The binder covers a patch of strands and loops on the small subunit of nitrite reductase (NAD(P)H). Isoleucine, phenylalanine, leucine and proline side chains make this surface largely nonpolar, while a glutamine, asparagines and exposed backbone offer hydrogen bonds.

Target sequence: MSQQWKAICKVTDIPVLGSRVVHRANQPNVAIFRNSEDKVFALLDRCPHKGGPLSQGIVFGERVACPLHNWNIQLDSGSAVAPDEGCTQKFSVKLEDGQVYLDAAELNVIMLSEAAAA

Starting minibinder, 85 residues: MSKKEARKLKNRVTHIWKMAVILKMHGYDSDEIRNIKEELKKVFVAIMSGDYKEIDDKVYKKLKKWRKKLKKELKKYGIKVDDDD

Predicted complex (target, then binder):
Amino acid sequence: MSQQWKAICKVTDIPVLGSRVVHRANQPNVAIFRNSEDKVFALLDRCPHKGGPLSQGIVFGERVACPLHNWNIQLDSGSAVAPDEGCTQKFSVKLEDGQVYLDAAELNVIMLSEAAAA
Amino acid sequence: MSKKEARKLKNRVTHIWKMAVILKMHGYDSDEIRNIKEELKKVFVAIMSGDYKEIDDKVYKKLKKWRKKLKKELKKYGIKVDDDD
């Protein structure tokens, strides 16, 4: 069985120090972040505090500041920075030739669109 | 700038940012709001990197102006923010 990586966007499609939102049917959005060094991270678009939209936060280094209550969330783990506690889901990211991929199994996405294209 | 002063300034920046995000979440986004957010991001990054020479009286005046503007927009549309006063 081959691994299933879903092509999402190019790195250049993600605003620097910002994010791009991946919408999922009947599931919370996934936020894909890009820092000033073109590192790319993916987290559930839901702050562990009270569900704030991390995609609307300020990216700095390897963190994002949630816009609602200013919790800092580590981009590489989804964990809140001490003294805050909790975490949000982290999604695996693969970068290849400037293309951003997410793990299809982690997205819980039916692969029907790829089968239809075949 | 002291650590306490930097934290207070950071909190002012993130509060204004929150106002802009809440406006967007209610469907009220504009070129001006987007430009304010880009400027706020620059100030935030300067604070977090300790680059305090980029932070002068003109920055403080801009923050005050932006806060007033966004607060007026929120009030105009009847939107409440969890406000720390």
């Amino acid at each position: 069985m081959s691994q299933q990586w879903k092509a999402i966007c190019k790195v250049t499609d993600i605003p620097v120090l910002g994010s791009r939102v991946v919408h999922r049917a009947n599931q919370p959005n996934v936020a894909i972040f890009r820092n000033s060094e073109d590192k790319v991270f993916a987290l559930l678009d839901r702050c562990p505090h009270k569900g704030g939209p991390l995609s609307q936060g300020i990216v700095f280094g390897e963190r994002v500041a949630c816009p609602l209550h200013n919790w800092n969330i580590q981009l590489d783990s989804g964990s809140a920075v001490a003294p805050d506690e909790g975490c949000t889901q982290k999604f695996s990211v693969k970068l290849e030739d400037g293309q951003v991929y997410l793990d299809a199994a982690e997205l819980n996405v039916i692969m029907l669109s790829e089968a239809a294209a075949a | 700038m002291s650590k306490k002063e930097a934290r207070k300034l950071k909190n002012r920046v993130t509060h204004i940012w929150k106002m802009a995000v809440i406006l967007k979440m209610h469907g009220y986004d504009s070129d001006e709001i987007r430009n304010i957010k880009e400027e706020l991001k620059k100030v935030f990054v300067a604070i977090m990197s300790g680059d305090y020479k980029e932070i002068d009286d003109k920055v403080y005046k801009k923050l005050k102006k932006w806060r007033k503007k966004l607060k007026k927009e929120l009030k105009k549309y009847g939107i409440k923010v969890d406000d720390d006063d």

Every structure and binding outcome here is computed, and none has been measured.

On the binder's first helix, Thr14 meets target Asn70, and Trp17, Lys18, Val21, Lys24 and Met25 spread over the region around target Pro53, Gln56 and Pro67. On its second helix, Lys41, Phe44 and Met48 cover target Leu17, Ile58 and Phe60. Each design makes one or two swaps in the template, meaning the best binder so far.

## Design 1: M25V/F44H

M25V/F44H brings a large predicted impairment. In the template, Met25 rests on target Pro53, and Phe44 lies against target Ile58 and Phe60. The variant cannot be placed reliably on the target. Valine has less reach than methionine and histidine is more polar than phenylalanine, so either could weaken nonpolar packing. Neither is kept.

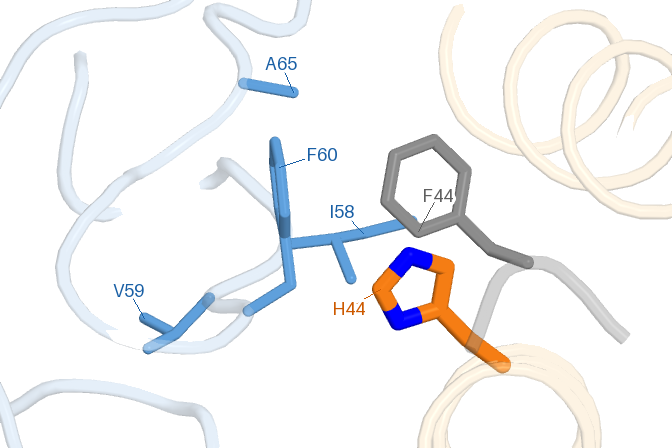
F44H beside target Ile58, Phe60 and Ala65, with the old side chain gray, the new one orange and target residues blue. The close-ups each come from a single predicted structure, whose polar contacts are dashed; the text goes by what most predictions agree on, which may be fewer bonds.

## Design 2: V21I/K24S

Compared with the template, V21I/K24S ranks far lower for predicted binding and is discarded. Binder Val21 fits against target Gln56 and Pro67, while Lys24 hydrogen-bonds to that same glutamine. No convincing complex emerges after the swaps. Isoleucine may crowd the site, or serine may fall short of the glutamine.

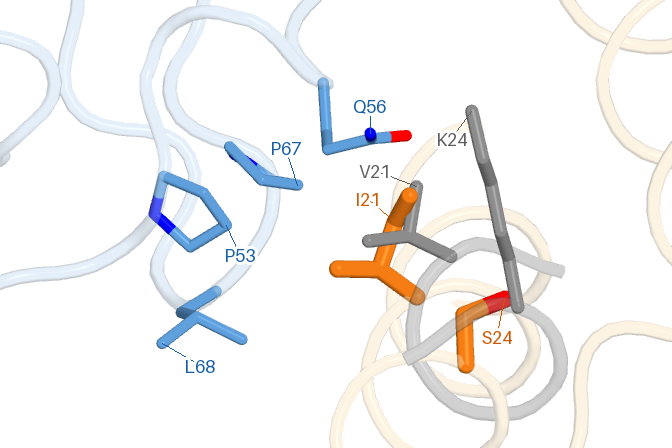
V21I/K24S near target Pro53, Gln56, Pro67 and Leu68.

## Design 3: K10F/F44Q

After K10F/F44Q, the binder is expected to lose much of its affinity, so the template stays. Binder Lys10 only grazes target Asn70, whereas Phe44 covers target Ile58 and Phe60. A polar amide on that greasy pair is the likelier problem, but the swaps come together and the variant's placement is uncertain.

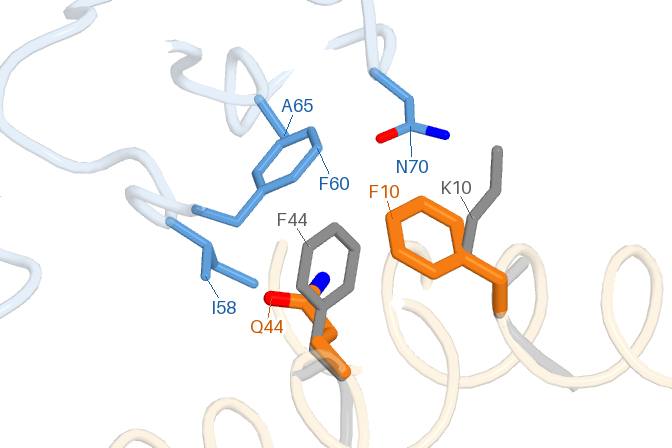
K10F/F44Q laid onto the template's pose, with target Ile58, Phe60, Ala65 and Asn70.

## Design 4: D82P

Under D82P, modelled binding is worse, and the swap is dropped. Position 82 lies in the binder's tail, where neither aspartate nor proline keeps hold of the target. Binder Thr14 even gains a hydrogen bond to target Asn70, so the contacts do not explain the loss.

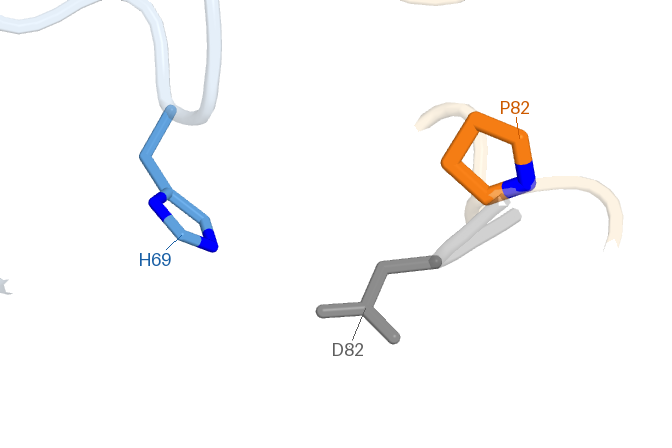
D82P with target His69.

## Design 5: W17S

With W17S in place, the binder is predicted to bind far worse. Its Trp17 spans target Gln56, Gly57, Ile58 and Pro67 and hydrogen-bonds to the Gln56 backbone. With serine, no dependable binding arrangement is found, probably because so small a side chain leaves this surface uncovered. The template is unchanged.

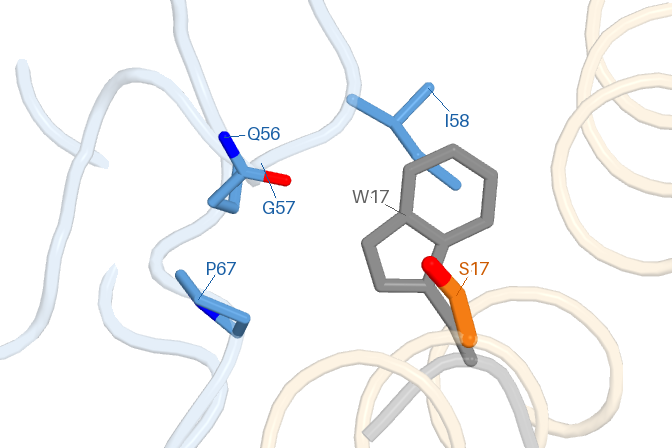
W17S among target Gln56, Gly57, Ile58 and Pro67.

## Design 6: K41H/M48A

The prediction for K41H/M48A is a severe impairment, and both swaps are left behind. Binder Lys41 leans on target Leu17 and hydrogen-bonds to its backbone, while Met48 touches target Phe60. Both replacements are shorter and might miss these partners, although the new complex is too uncertain to tell.

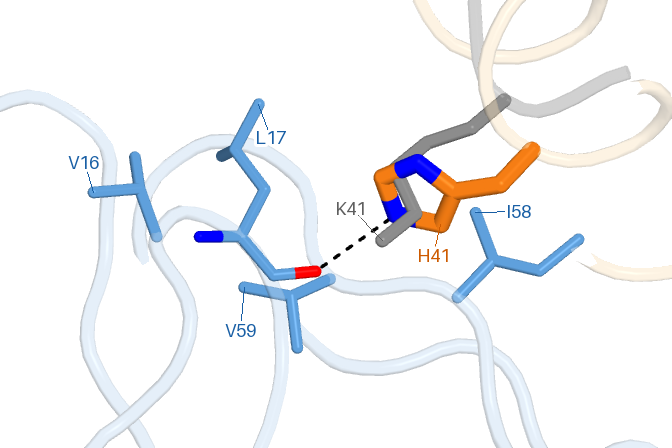
K41H near target Val16, Leu17, Ile58 and Val59.

## Design 7: M25S/D82E

Against the template, M25S/D82E ranks far lower in computed binding and is rejected. Serine loses the contact that binder Met25 makes with target Pro53, while position 82 has no lasting partner before or after. The lost nonpolar contact is the natural suspect, though design 4 warns that tail swaps can matter too.

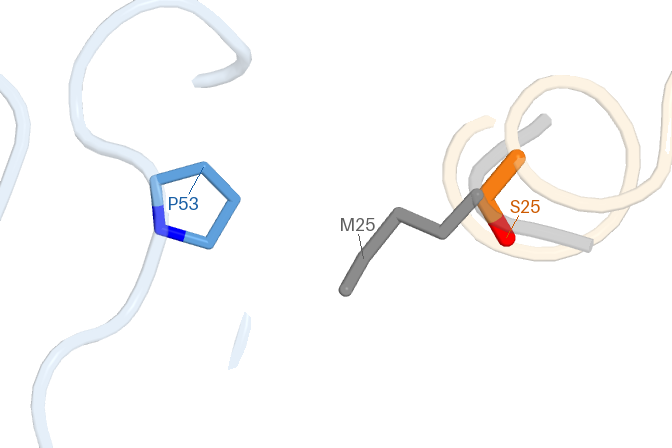
M25S beside target Pro53.

## Design 8: K37M/M48L

After K37M/M48L, predicted affinity falls steeply, and the template stands. Binder Lys37 just brushes target Gln56, and Met48 sits on target Phe60. The variant has no well-defined position on the target. Branched leucine may fit the ring less well than flexible methionine, or removing the lysine's charge may matter.

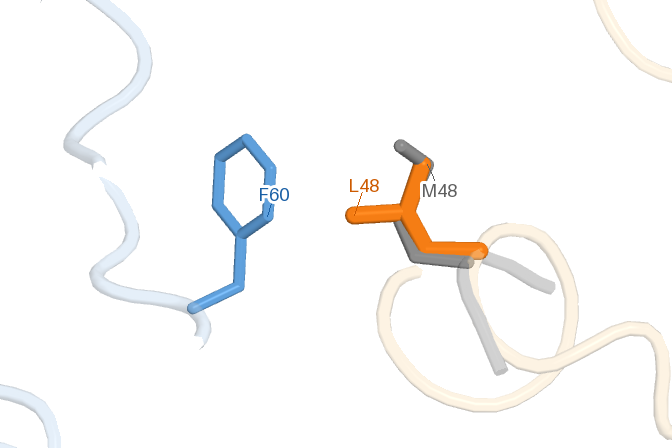
M48L beside target Phe60.

## Design 9: V21T/M25A

Under V21T/M25A, computed binding is far worse, so neither swap stays. Threonine introduces a hydroxyl where binder Val21 meets target Gln56 and Pro67, and alanine removes most of the side chain that reaches target Pro53. Both reduce the first helix's nonpolar surface, which may be why no clear docking emerges.

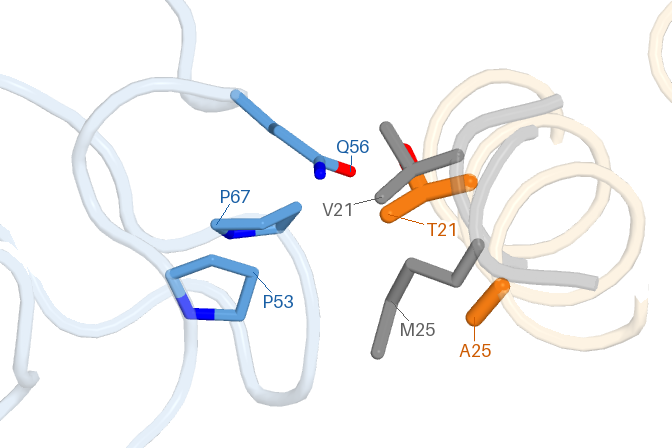
V21T/M25A with target Pro53, Gln56 and Pro67.

## Design 10: K24A

With K24A in place, the binder is expected to bind worse. Its Lys24 both lies against target Gln56 and hydrogen-bonds to it, whereas alanine makes no persistent contact. A long side chain with a polar tip appears useful here, and the template keeps lysine.

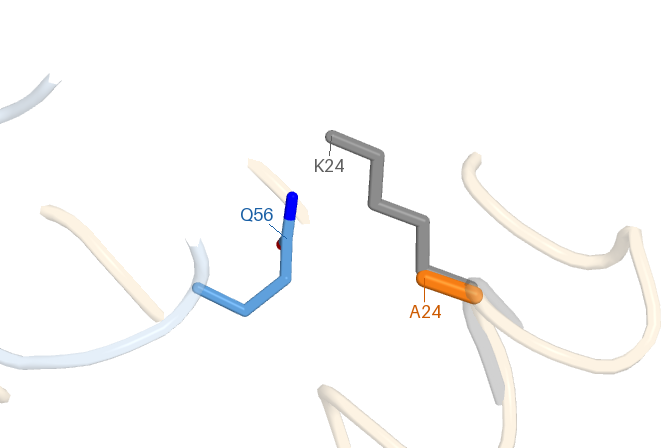
K24A beside target Gln56.

## Design 11: K18Y/I22R

K18Y/I22R gives a large modelled impairment and is set aside. Binder Lys18 runs along target Pro67 and Leu68, hydrogen-bonding to the Leu68 backbone, and Ile22 skims the same leucine. Tyrosine may be unable to reproduce that bond, and arginine puts charge near a nonpolar residue. Without a trustworthy complex, both remain guesses.

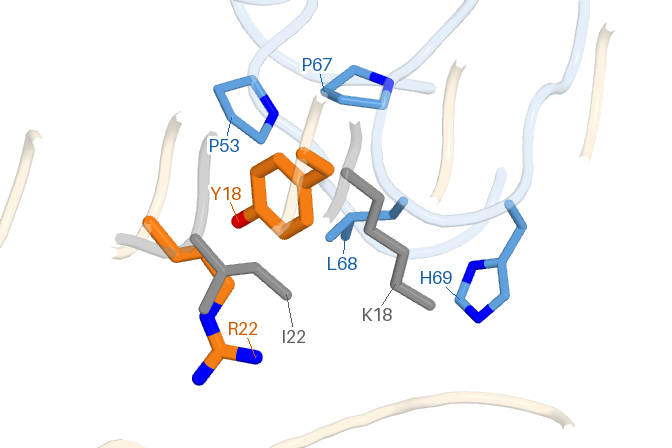
K18Y/I22R near target Pro53, Pro67, Leu68 and His69.

## Design 12: W17F

Compared with the template, W17F ranks higher for predicted binding and becomes the new template. Phenylalanine still covers target Gln56, Gly57, Ile58 and Pro67, but lacks tryptophan's hydrogen bond. Meanwhile, binder Lys41 gives up its packing and hydrogen bond with target Leu17 and settles against Ile58.

Read alongside W17S, this suggests that the site needs a nonpolar ring more than a hydrogen bond. The smaller ring may let the helices seat more comfortably.

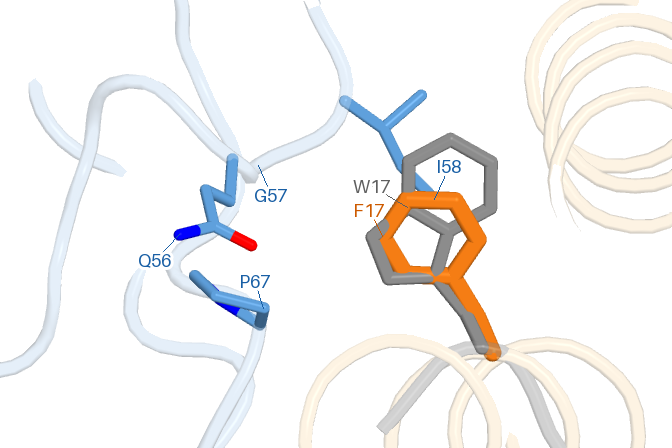
W17F among target Gln56, Gly57, Ile58 and Pro67.

## Design 13: D83E/D85N

After D83E/D85N, the binder shows a predicted gain in affinity, and both swaps join the template. Neither original aspartate engages the target consistently. Now the backbone of binder Glu83 hydrogen-bonds to target His69, Asn85 lightly touches target Leu68 and His69, and the unchanged binder Asp84 forms a salt bridge with target Lys50. The tail seems to find a more useful position, though neither swap can be credited alone.

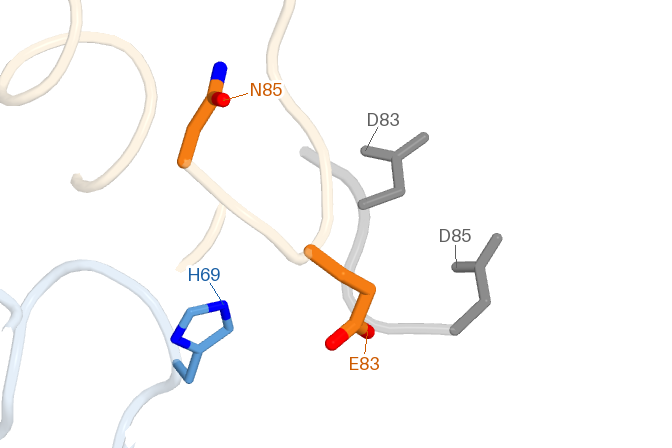
D83E/D85N near target His69, with the old binder laid onto the new pose.

## Design 14: I22M/K41F

Under I22M/K41F, predicted binding is far worse, and the pair is dropped. In the current template, Ile22 contacts target Leu68 and Lys41 contacts target Ile58. The variant finds no reliable seat. A rigid ring may not fit where the slender lysine lies, or methionine may match the leucine poorly.

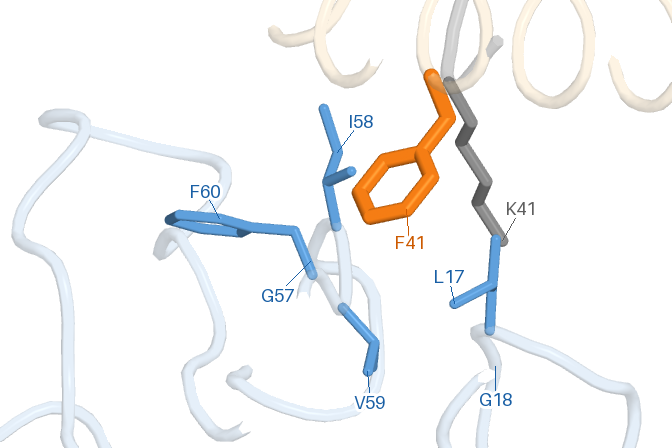
K41F laid onto the template's pose, near target Leu17, Gly57, Ile58 and Phe60.

## Design 15: F44V

With F44V in place, the binder is modelled to bind worse, so valine is not adopted. Binder Phe44 reaches target Ile58, Phe60 and Ala65, but valine reaches only Ile58. Binder Val45 picks up target Leu17 and Phe60, while Thr14 loses target Asn70 and Phe17 loses target Gly57. Being nonpolar is apparently not enough at position 44, where size seems to count as well.

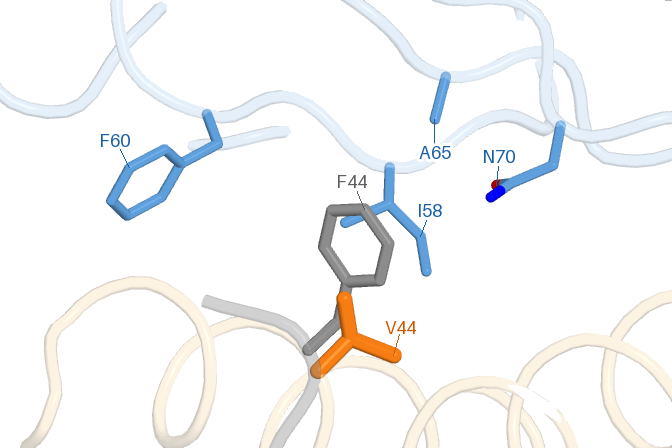
F44V with target Ile58, Phe60, Ala65 and Asn70.

## Design 16: F44Y

F44Y is predicted to be roughly a wash. Tyrosine preserves the ring's contacts with target Ile58, Phe60 and Ala65, extends to Asn70, and hydrogen-bonds to Asn70 and Asn72. Polar groups must shed water to pair up, so the new bonds may only repay that cost. The template keeps Phe44.

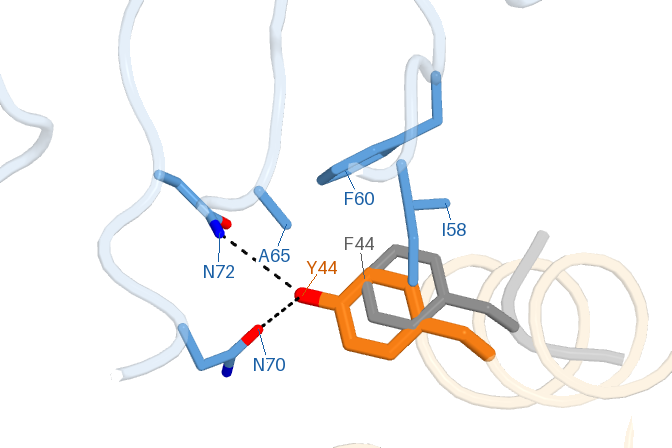
F44Y with target Ile58, Phe60, Ala65, Asn70 and Asn72.

## Design 17: F44Y/V45I

Set against the template, F44Y/V45I ranks higher for computed binding, and both swaps are carried forward. Binder Tyr44 makes the same contacts as in design 16. Where binder Val45 only skirts target Leu17, Val59 and Phe60, the larger isoleucine nestles against Ile58 and Phe60.

Since F44Y alone changes little, the gain points to V45I, whose extra carbon probably fills space over this nonpolar patch. Whether it would help without the tyrosine is untested.

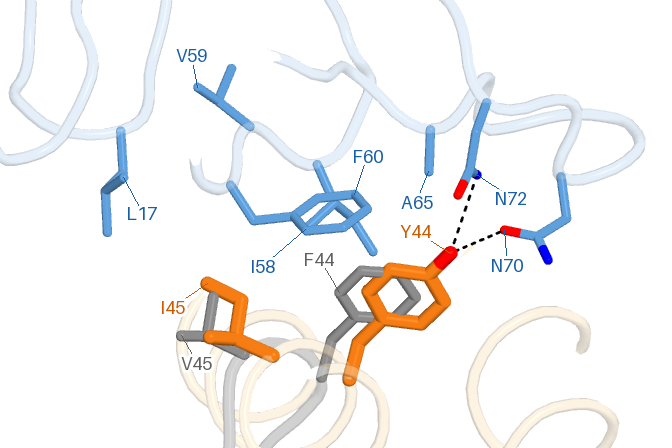
F44Y/V45I near target Leu17, Ile58, Phe60, Asn70 and Asn72.

## Design 18: K53S

After K53S, expected affinity is about level with the template's, and the swap is not kept. Binder position 53 lies in a loop where neither lysine nor serine has a stable target partner, which fits the lack of effect.

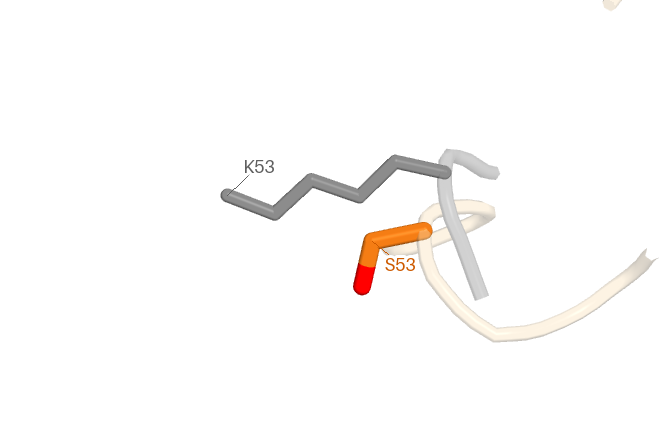
K53S, with no target residue close enough to be drawn.

## What this target wants

The best binder overall is design 17, which carries W17F/F44Y/V45I/D83E/D85N. It ranks far above the start for predicted binding, and its interface is modelled with confidence.

Final sequence: MSKKEARKLKNRVTHIFKMAVILKMHGYDSDEIRNIKEELKKVYIAIMSGDYKEIDDKVYKKLKKWRKKLKKELKKYGIKVDEDN

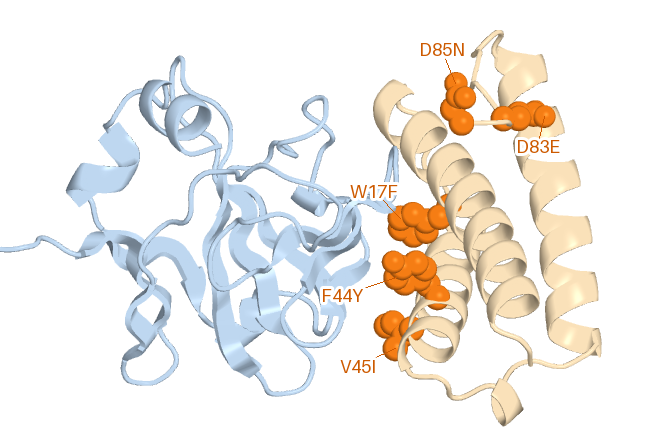
The final complex, with the target pale blue, the binder pale orange and side chains that differ from the start as orange spheres.

The predictions favor well-fitted nonpolar side chains at the center of the interface. Binder position 17 does best with phenylalanine over target Gly57, Ile58 and Pro67. Position 44 suits phenylalanine or tyrosine across target Ile58, Phe60 and Ala65, and isoleucine at 45 adds packing beside the tyrosine.

Around this center, they favor binder Lys24 at target Gln56, and a tail with Glu83 and Asn85 near target His69. They also support keeping binder Lys18 at target Leu68, Val21 at Pro67, Met25 at Pro53, Lys41 at Ile58 and Met48 at Phe60, although these five are tested only in paired swaps.

The clearest predicted penalties come from small side chains at binder positions 17, 24 and 44. The paired swaps also caution against polar replacements at 21 and 25, histidine or glutamine at 44, and rings in place of Lys18 or Lys41. On this surface, the predictions appear to reward a close fit more consistently than an added hydrogen bond.